Biochemist: Which surface of the Imperialibacter transcription elongation factor GreAB does this 66-residue minibinder cover?

The target is: MNPIITKADHNTIKSLIANLPDHLKTAEIRQLTNELNRARVVANDKIPEDVIRLNSYFEIEEINSKQQINFTVTLPNKANIAEKRVSILSPLGIALIGFRKGMTVQWTLPGGPKKLKILKVEQAIEEAKIQTL

The starting binder is: SNESEKELIKLLRRVVEYIEKAQSKKGSKKYKRKAEKLMKRIRKKFGLSYFELNYLVFLEIVKIFL

Predicted complex (target, then binder):
Amino acid sequence: MNPIITKADHNTIKSLIANLPDHLKTAEIRQLTNELNRARVVANDKIPEDVIRLNSYFEIEEINSKQQINFTVTLPNKANIAEKRVSILSPLGIALIGFRKGMTVQWTLPGGPKKLKILKVEQAIEEAKIQTL
Amino acid sequence: SNESEKELIKLLRRVVEYIEKAQSKKGSKKYKRKAEKLMKRIRKKFGLSYFELNYLVFLEIVKIFL
Repeated sequence: MNPIITKADHNTIKSLIANLPDHLKTAEIRQLTNELNRARVVANDKIPEDVIRLNSYFEIEEINSKQQINFTVTLPNKANIAEKRVSILSPLGIALIGFRKGMTVQWTLPGGPKKLKILKVEQAIEEAKIQTL
Repeated sequence: SNESEKELIKLLRRVVEYIEKAQSKKGSKKYKRKAEKLMKRIRKKFGLSYFELNYLVFLEIVKIFL
């Protein structure tokens, strides 16, 4: 299953990776690079509403335990765990970017692998779009 | 030490409690401030960077809820 990523986000994430020092280009960063390379790149107005993109709020469920958590994925410089904002370069951001509601992704934690189902995606409200209504 | 690690985990769990309480609309600003103040104290006491502490809090959330 190929991730769906906007042209803008694709460019932004590629730039973030290119600017990382070599010692921070971990296995997870290589995974993100591979996902970007295989991504279906679409125009910003063509991305489905239920796809996780930069600044999306999401809710996920571990499929065996049915336990749920929620976060917003952001640029690294806007990450703040007190507000449940996680970086796109975090392991969870890397696992989820470009996938949509109803999909299940595999994610490996220090407790072993987890299968995470995406239950809900909400996009950030853009002031320009609201004003033109 | 093992005792220092146990203290850190206890404080991390308290941060997570504040973060979860901040999810309600009532008291959201209060609990966000409590979480931020406690995170600052933890960073100073344990010599952690902002990124290290954010990651440790994130991992504690995952441990508690997943």

Structural biologist: It covers a hydrophobic patch formed by the target's Ile69, Phe71, Val86, Leu92 and Trp107, along with the target loop from Ala79 to Lys84. Every structure and outcome here is computed, and none is measured. Each trial is compared with the incumbent, the best design so far.

Biochemist: Summarise what I19L does to binding.

Structural biologist: Predicted binding is greatly reduced. Ile19, in the binder's first helix, rests against the target's Ala82 and Lys84. Leucine keeps only Ala82, and the binder's Glu20 loses its salt bridge to Lys84. Despite new contacts elsewhere, moving the side chain's branch point seems to spoil the fit.

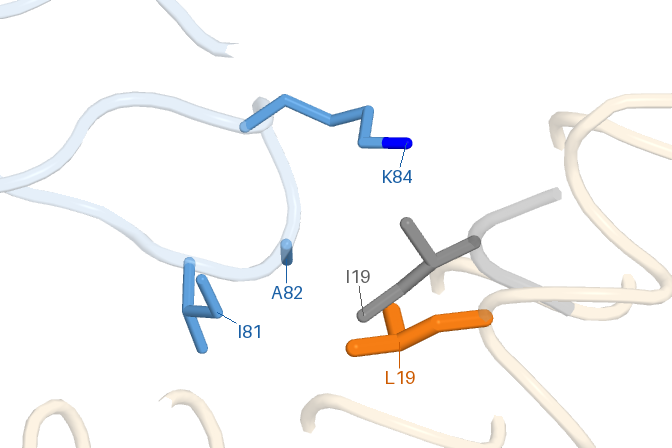
I19L beside the target's Ile81, Ala82 and Lys84, with the old side chain gray, the new one orange and target residues blue. Dashes in these pictures mark polar contacts in a single prediction; a bond that most other predictions lack is treated as absent in the text.

Biochemist: After E36Q and I61V, how well does it bind?

Structural biologist: Probably less well than before. In the binder's second helix, Gln36 replaces a like-charge encounter with the target's Glu83 by a hydrogen bond. In the third, Ile61 lies against the target's Phe71 and Ile81, whereas valine only grazes Phe71. Lost packing may outweigh the charge relief, but the mutations come together.

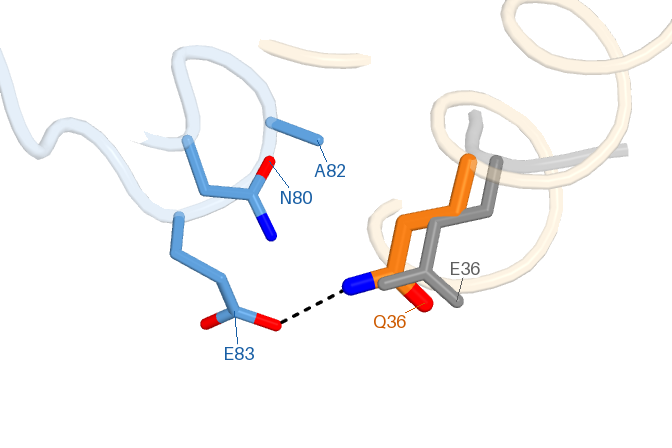
E36Q with the target's Asn80, Ala82 and Glu83.

Biochemist: Suppose V62H and L66F are present. Is it a poorer binder?

Structural biologist: Yes, a far poorer one is predicted. Near the binder's C-terminus, Val62 meets the target's Trp107 and Leu109, and Leu66 meets Gln67 and Ile69. The variant cannot be placed reliably, so whether histidine's polarity or either ring's bulk is responsible stays open.

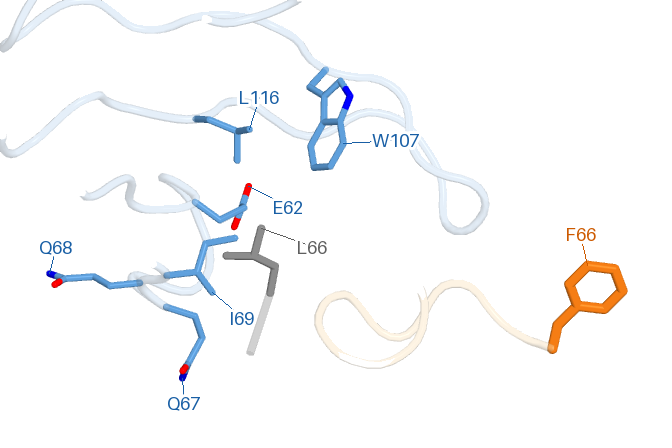
L66F, overlaid on the earlier design's pose, near the target's Gln67, Ile69 and Trp107.

Biochemist: What is the consequence of F58L with K63E?

Structural biologist: Enhanced binding is predicted, making this the incumbent. Both sit in the binder's third helix. Leu58 reaches the same target residues as phenylalanine: Phe71, Val86, Leu92 and Trp107. Neither lysine nor glutamate at 63 has a lasting contact. The binder's Leu59 and Val62 pick up the target's Pro110 and Lys114, and its Lys32 pairs with Glu83. The helix may settle better, though neither mutation can be credited alone.

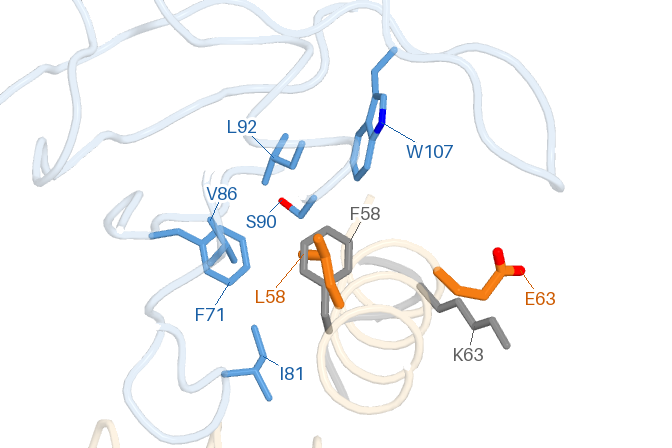
F58L and K63E, with target residues including Phe71, Val86, Leu92 and Trp107.

Biochemist: How well does it bind after F65Y?

Structural biologist: Probably about as well as before. At the end of the binder's third helix, either ring leans on the target's Ile69, and the added hydroxyl appears to contribute nothing.

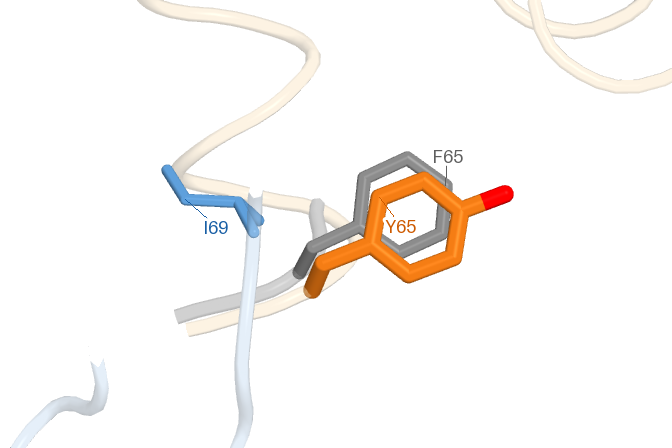
F65Y next to the target's Ile69.

Biochemist: Would F51Q plus L59E weaken it?

Structural biologist: No, it is expected to be about as good. In the binder's third helix, position 51 has no persistent partner either way. Glu59 gives up leucine's contact with the target's Pro110, while the binder's Leu58 gains Ile81. That Pro110 contact looks dispensable.

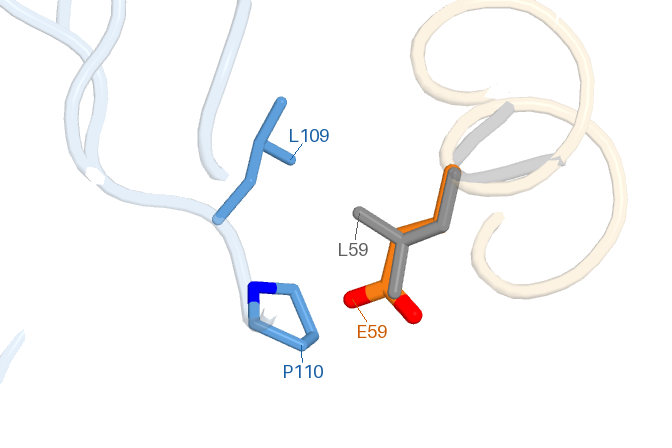
L59E near the target's Leu109 and Pro110.

Biochemist: Summarise the effect of I19L on the present incumbent.

Structural biologist: Predicted binding again falls sharply. Here the binder's Ile19 spans the target's Ile81, Ala82 and Lys84, and leucine retains just Ala82. The binder's Glu36 also loses a hydrogen bond to the target's Asn80. The repeat suggests that shape matters here beyond hydrophobicity.

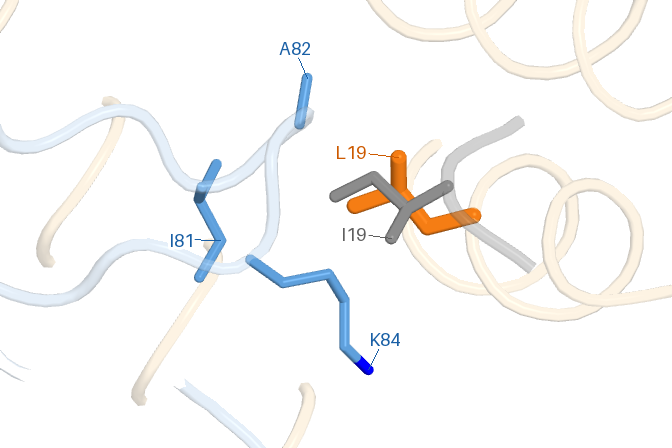
I19L against the target's Ile81, Ala82 and Lys84.

Biochemist: And how does it bind after F65S?

Structural biologist: Probably much as before. Serine merely brushes the target's Gln67 and Ile69, giving up the ring's packing on Ile69. With tyrosine also tolerated, binder position 65 seems to carry little load.

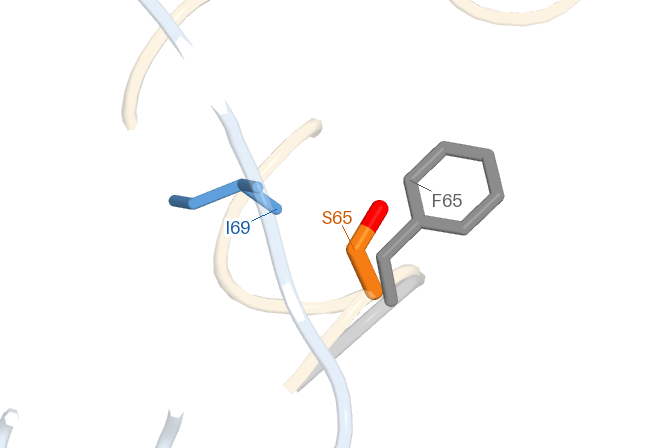
F65S beside the target's Ile69.

Biochemist: Suppose it carries E20R. Is it poorer?

Structural biologist: Yes, poorer in the prediction. Glu20, in the binder's first helix, forms a salt bridge with the target's Lys84, while arginine finds no stable partner. Replacing an attraction with a positive charge near that lysine plausibly explains the loss.

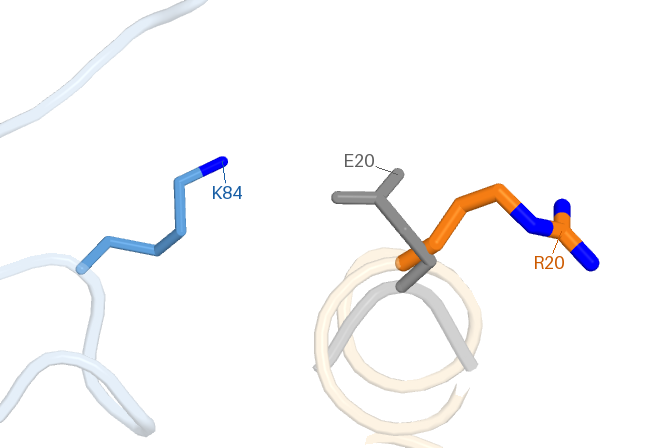
E20R near the target's Lys84.

Biochemist: What does N54Y do to binding?

Structural biologist: It greatly reduces modelled binding. Asn54, in the binder's third helix, both nestles against the target's Ile81 and hydrogen-bonds to its backbone. Tyrosine touches Ala79 and Ile81 but loses that bond, and the binder's Tyr50 stops packing against Ala79. The ring is probably too large for this polar spot.

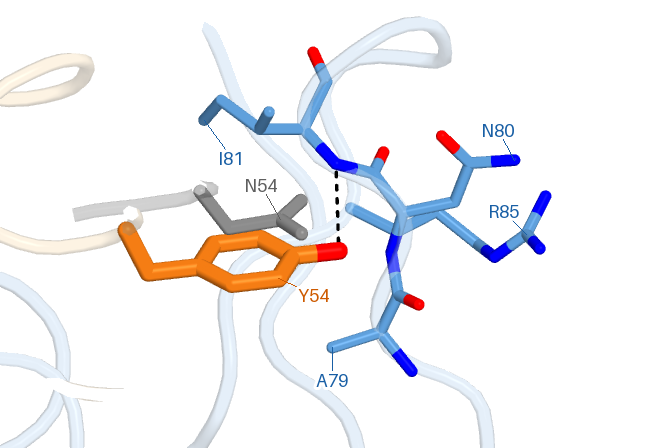
N54Y with the target's Ala79, Asn80, Ile81 and Arg85.

Biochemist: After N54L, how well does it bind?

Structural biologist: Probably far less well. No dependable complex emerges, so the new contacts are unknown. Leucine is close to asparagine in size but cannot hydrogen-bond to the target's Ile81 backbone through its side chain, which suggests that size alone is insufficient.

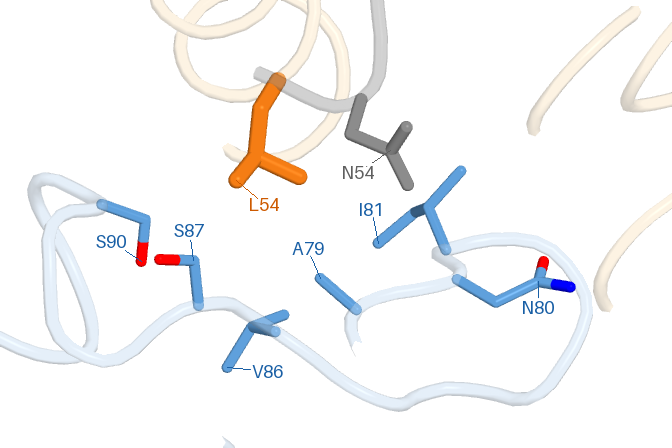
N54L among target residues including Asn80, Ile81, Val86 and Ser90.

Biochemist: Would L58V make it a poorer binder?

Structural biologist: Yes, much poorer by prediction. Valine keeps the target's Val86 and Leu92 but trades Phe71 and Trp107 for Ser90 and Pro91. The binder's Tyr50 leaves the target's Ala79, and its Phe51 and Glu52 meet the target's Leu24. The binder appears to shift, perhaps because valine lacks the reach of leucine or phenylalanine.

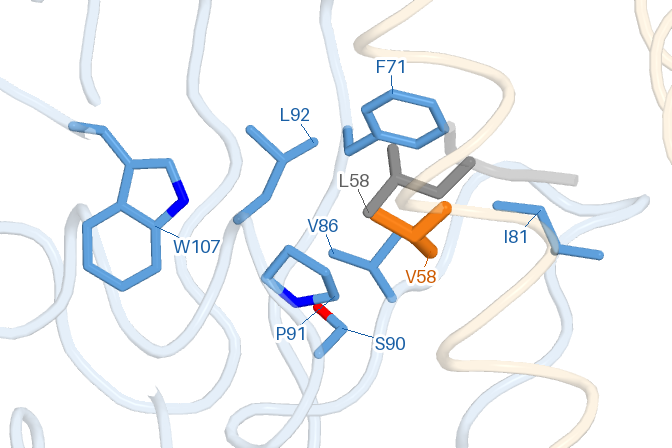
L58V amid target residues including Phe71, Val86, Pro91, Leu92 and Trp107.

Biochemist: Summarise the consequence of I19V with I61V.

Structural biologist: Reduced binding is predicted. The binder's Val19 holds the target's Lys84 but lets go of Ile81 and Ala82. Its Val61 keeps Phe71 and exchanges Ile81 for Ile69. Both shortened side chains thus leave the target's Ile81, a plausible cost that cannot be divided between them.

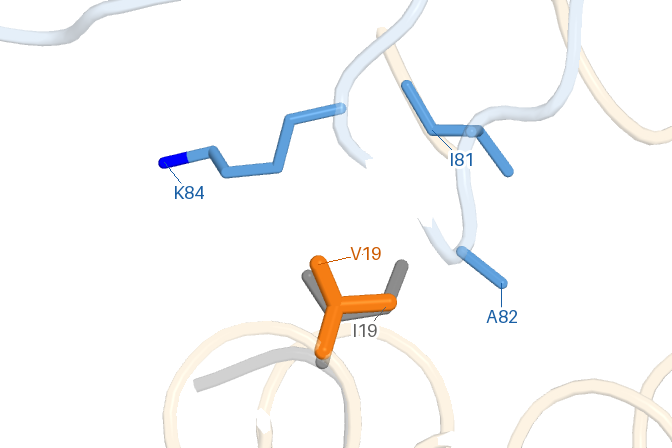
I19V with the target's Ile81, Ala82 and Lys84.

Biochemist: How well does it bind with I19Q?

Structural biologist: Probably far less well. Glutamine keeps the target's Ala82 and Lys84 and replaces packing against Ile81 with a hydrogen bond to its backbone. That bond may not repay the cost of taking an amide out of water and losing isoleucine's close fit.

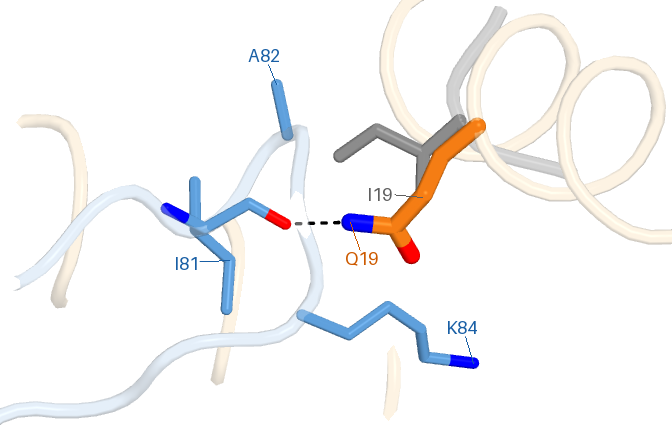
Glutamine from I19Q beside the target's Ile81, Ala82 and Lys84.

Biochemist: Suppose Y55D is present. Does it become poorer?

Structural biologist: No, it is predicted to be better, and it becomes the incumbent. Tyr55, in the binder's third helix, lies on the target's Pro91, whereas aspartate only skims Ser90 and Pro91. The binder's Leu58 also loses the target's Trp107, and its Leu59 loses Pro110. These contacts do not explain the gain.

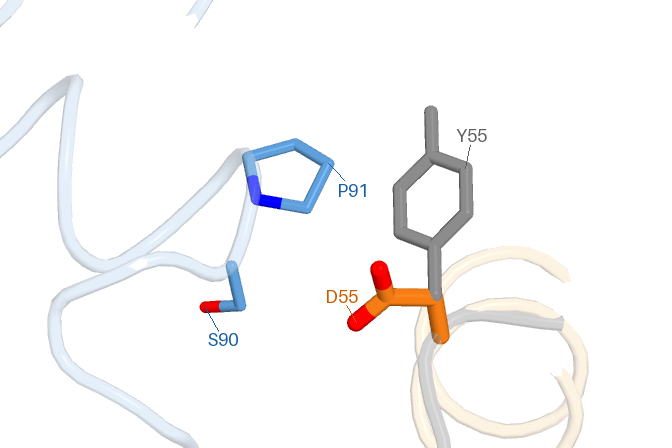
Y55D near the target's Ser90 and Pro91.

Biochemist: What follows from N54D together with L59E?

Structural biologist: Reduced binding, as modelled. The binder's Asp54 preserves the packing and backbone hydrogen bond with the target's Ile81, but its Tyr50 loses the bond to Ala79. Position 59 has only glancing contacts either way. Since L59E was tolerated in another pairing, I suspect the charge at 54, though this trial does not isolate it.

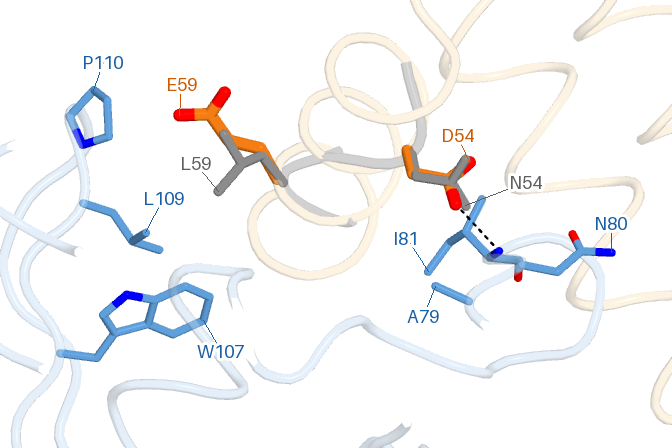
N54D and L59E with target residues including Ala79, Ile81, Leu109 and Pro110.

Biochemist: After I61N, how well does it bind?

Structural biologist: Probably far less well. The binder's Ile61 bridges the target's Phe71 and Ile81, and with asparagine the placement becomes uncertain. A shorter, polar side chain presumably serves those hydrophobic neighbours badly.

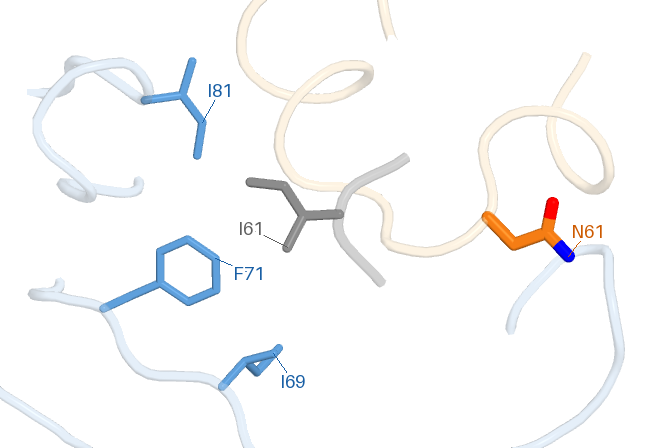
I61N, overlaid on the earlier design's pose, with the target's Ile69, Phe71 and Ile81.

Biochemist: Would K10R and E36Q make it poorer?

Structural biologist: No, it is predicted to be about as good. Position 10, in the binder's first helix, has no regular target contact with either residue. Gln36 removes the like charge near the target's Glu83, but loses the hydrogen bond to Asn80 and most contact with Ala82. These effects may cancel, which also hints that I61V drove the loss when paired with E36Q.

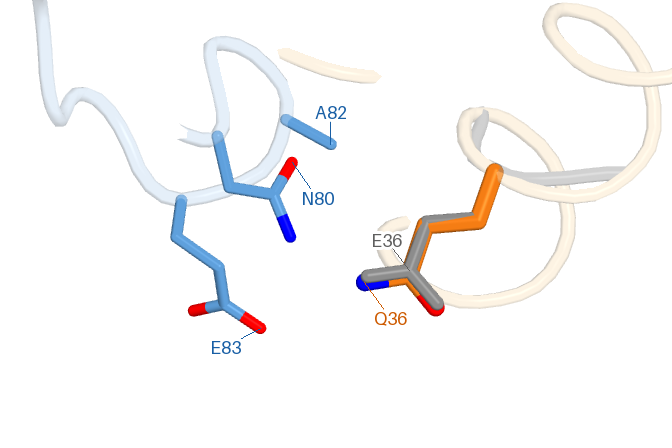
E36Q facing the target's Asn80, Ala82 and Glu83.

Biochemist: Summarise the effect of K32V with Y50K.

Structural biologist: Predicted binding is essentially unaltered. In the binder's second helix, Val32 touches the target's Glu83 as lysine does. In the third, Lys50 abandons tyrosine's packing and backbone hydrogen bond with the target's Ala79. The salt bridge from the binder's Glu20 to Lys84 also disappears. The contacts do not show why these losses cost so little.

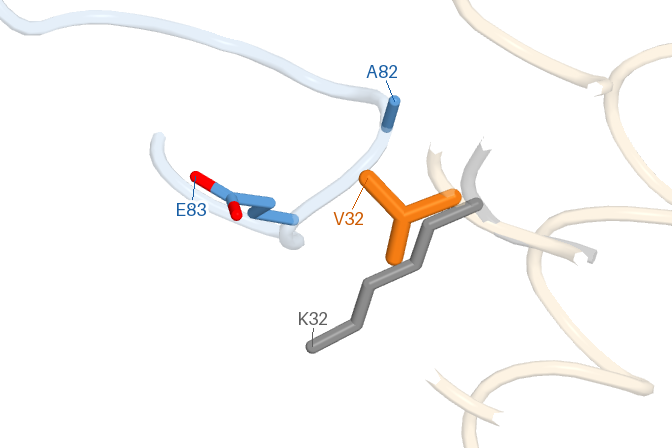
K32V beside the target's Ala82 and Glu83.

Biochemist: Which design is best overall?

Structural biologist: The one carrying F58L, K63E and Y55D. It is predicted to bind far better than the start, with a confidently modelled interface.

Its sequence is: SNESEKELIKLLRRVVEYIEKAQSKKGSKKYKRKAEKLMKRIRKKFGLSYFELNDLVLLEIVEIFL

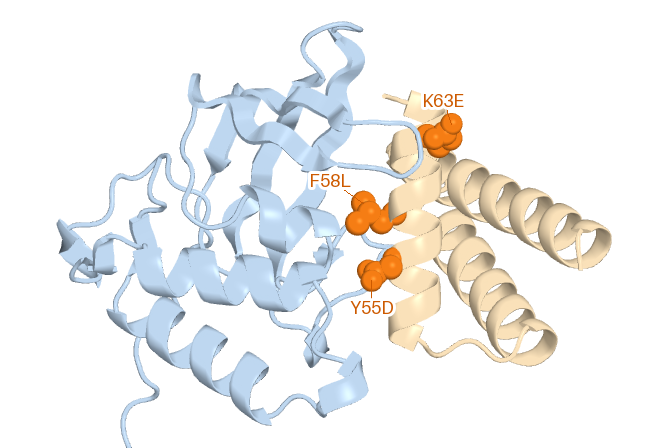
The whole final complex, with the target pale blue, the binder pale orange and side chains that differ from the start as orange spheres.

Biochemist: What does this target want from a binder?

Structural biologist: The predictions favor a close fit around the target's Ile81 and the adjoining hydrophobic patch. On the binder, that means isoleucine at 19 against the loop, asparagine at 54 bonded to the Ile81 backbone, and isoleucine at 61 between Phe71 and Ile81. Position 58 needs a hydrophobic side chain long enough to reach Phe71, with leucine appearing alongside Glu63 in the best design. Aspartate is preferred to tyrosine at 55, and glutamate to arginine at 20. Position 65 is permissive, and 10, 32, 36, 50, 51 and 59 tolerate the paired changes that leave the core positions alone.

The predictions argue against leucine or glutamine at 19, tyrosine or leucine at 54, valine at 58, asparagine at 61, and His62 combined with Phe66. Valine at 19 or 61 and aspartate at 54 also look unfavorable, though that evidence comes only from paired mutations.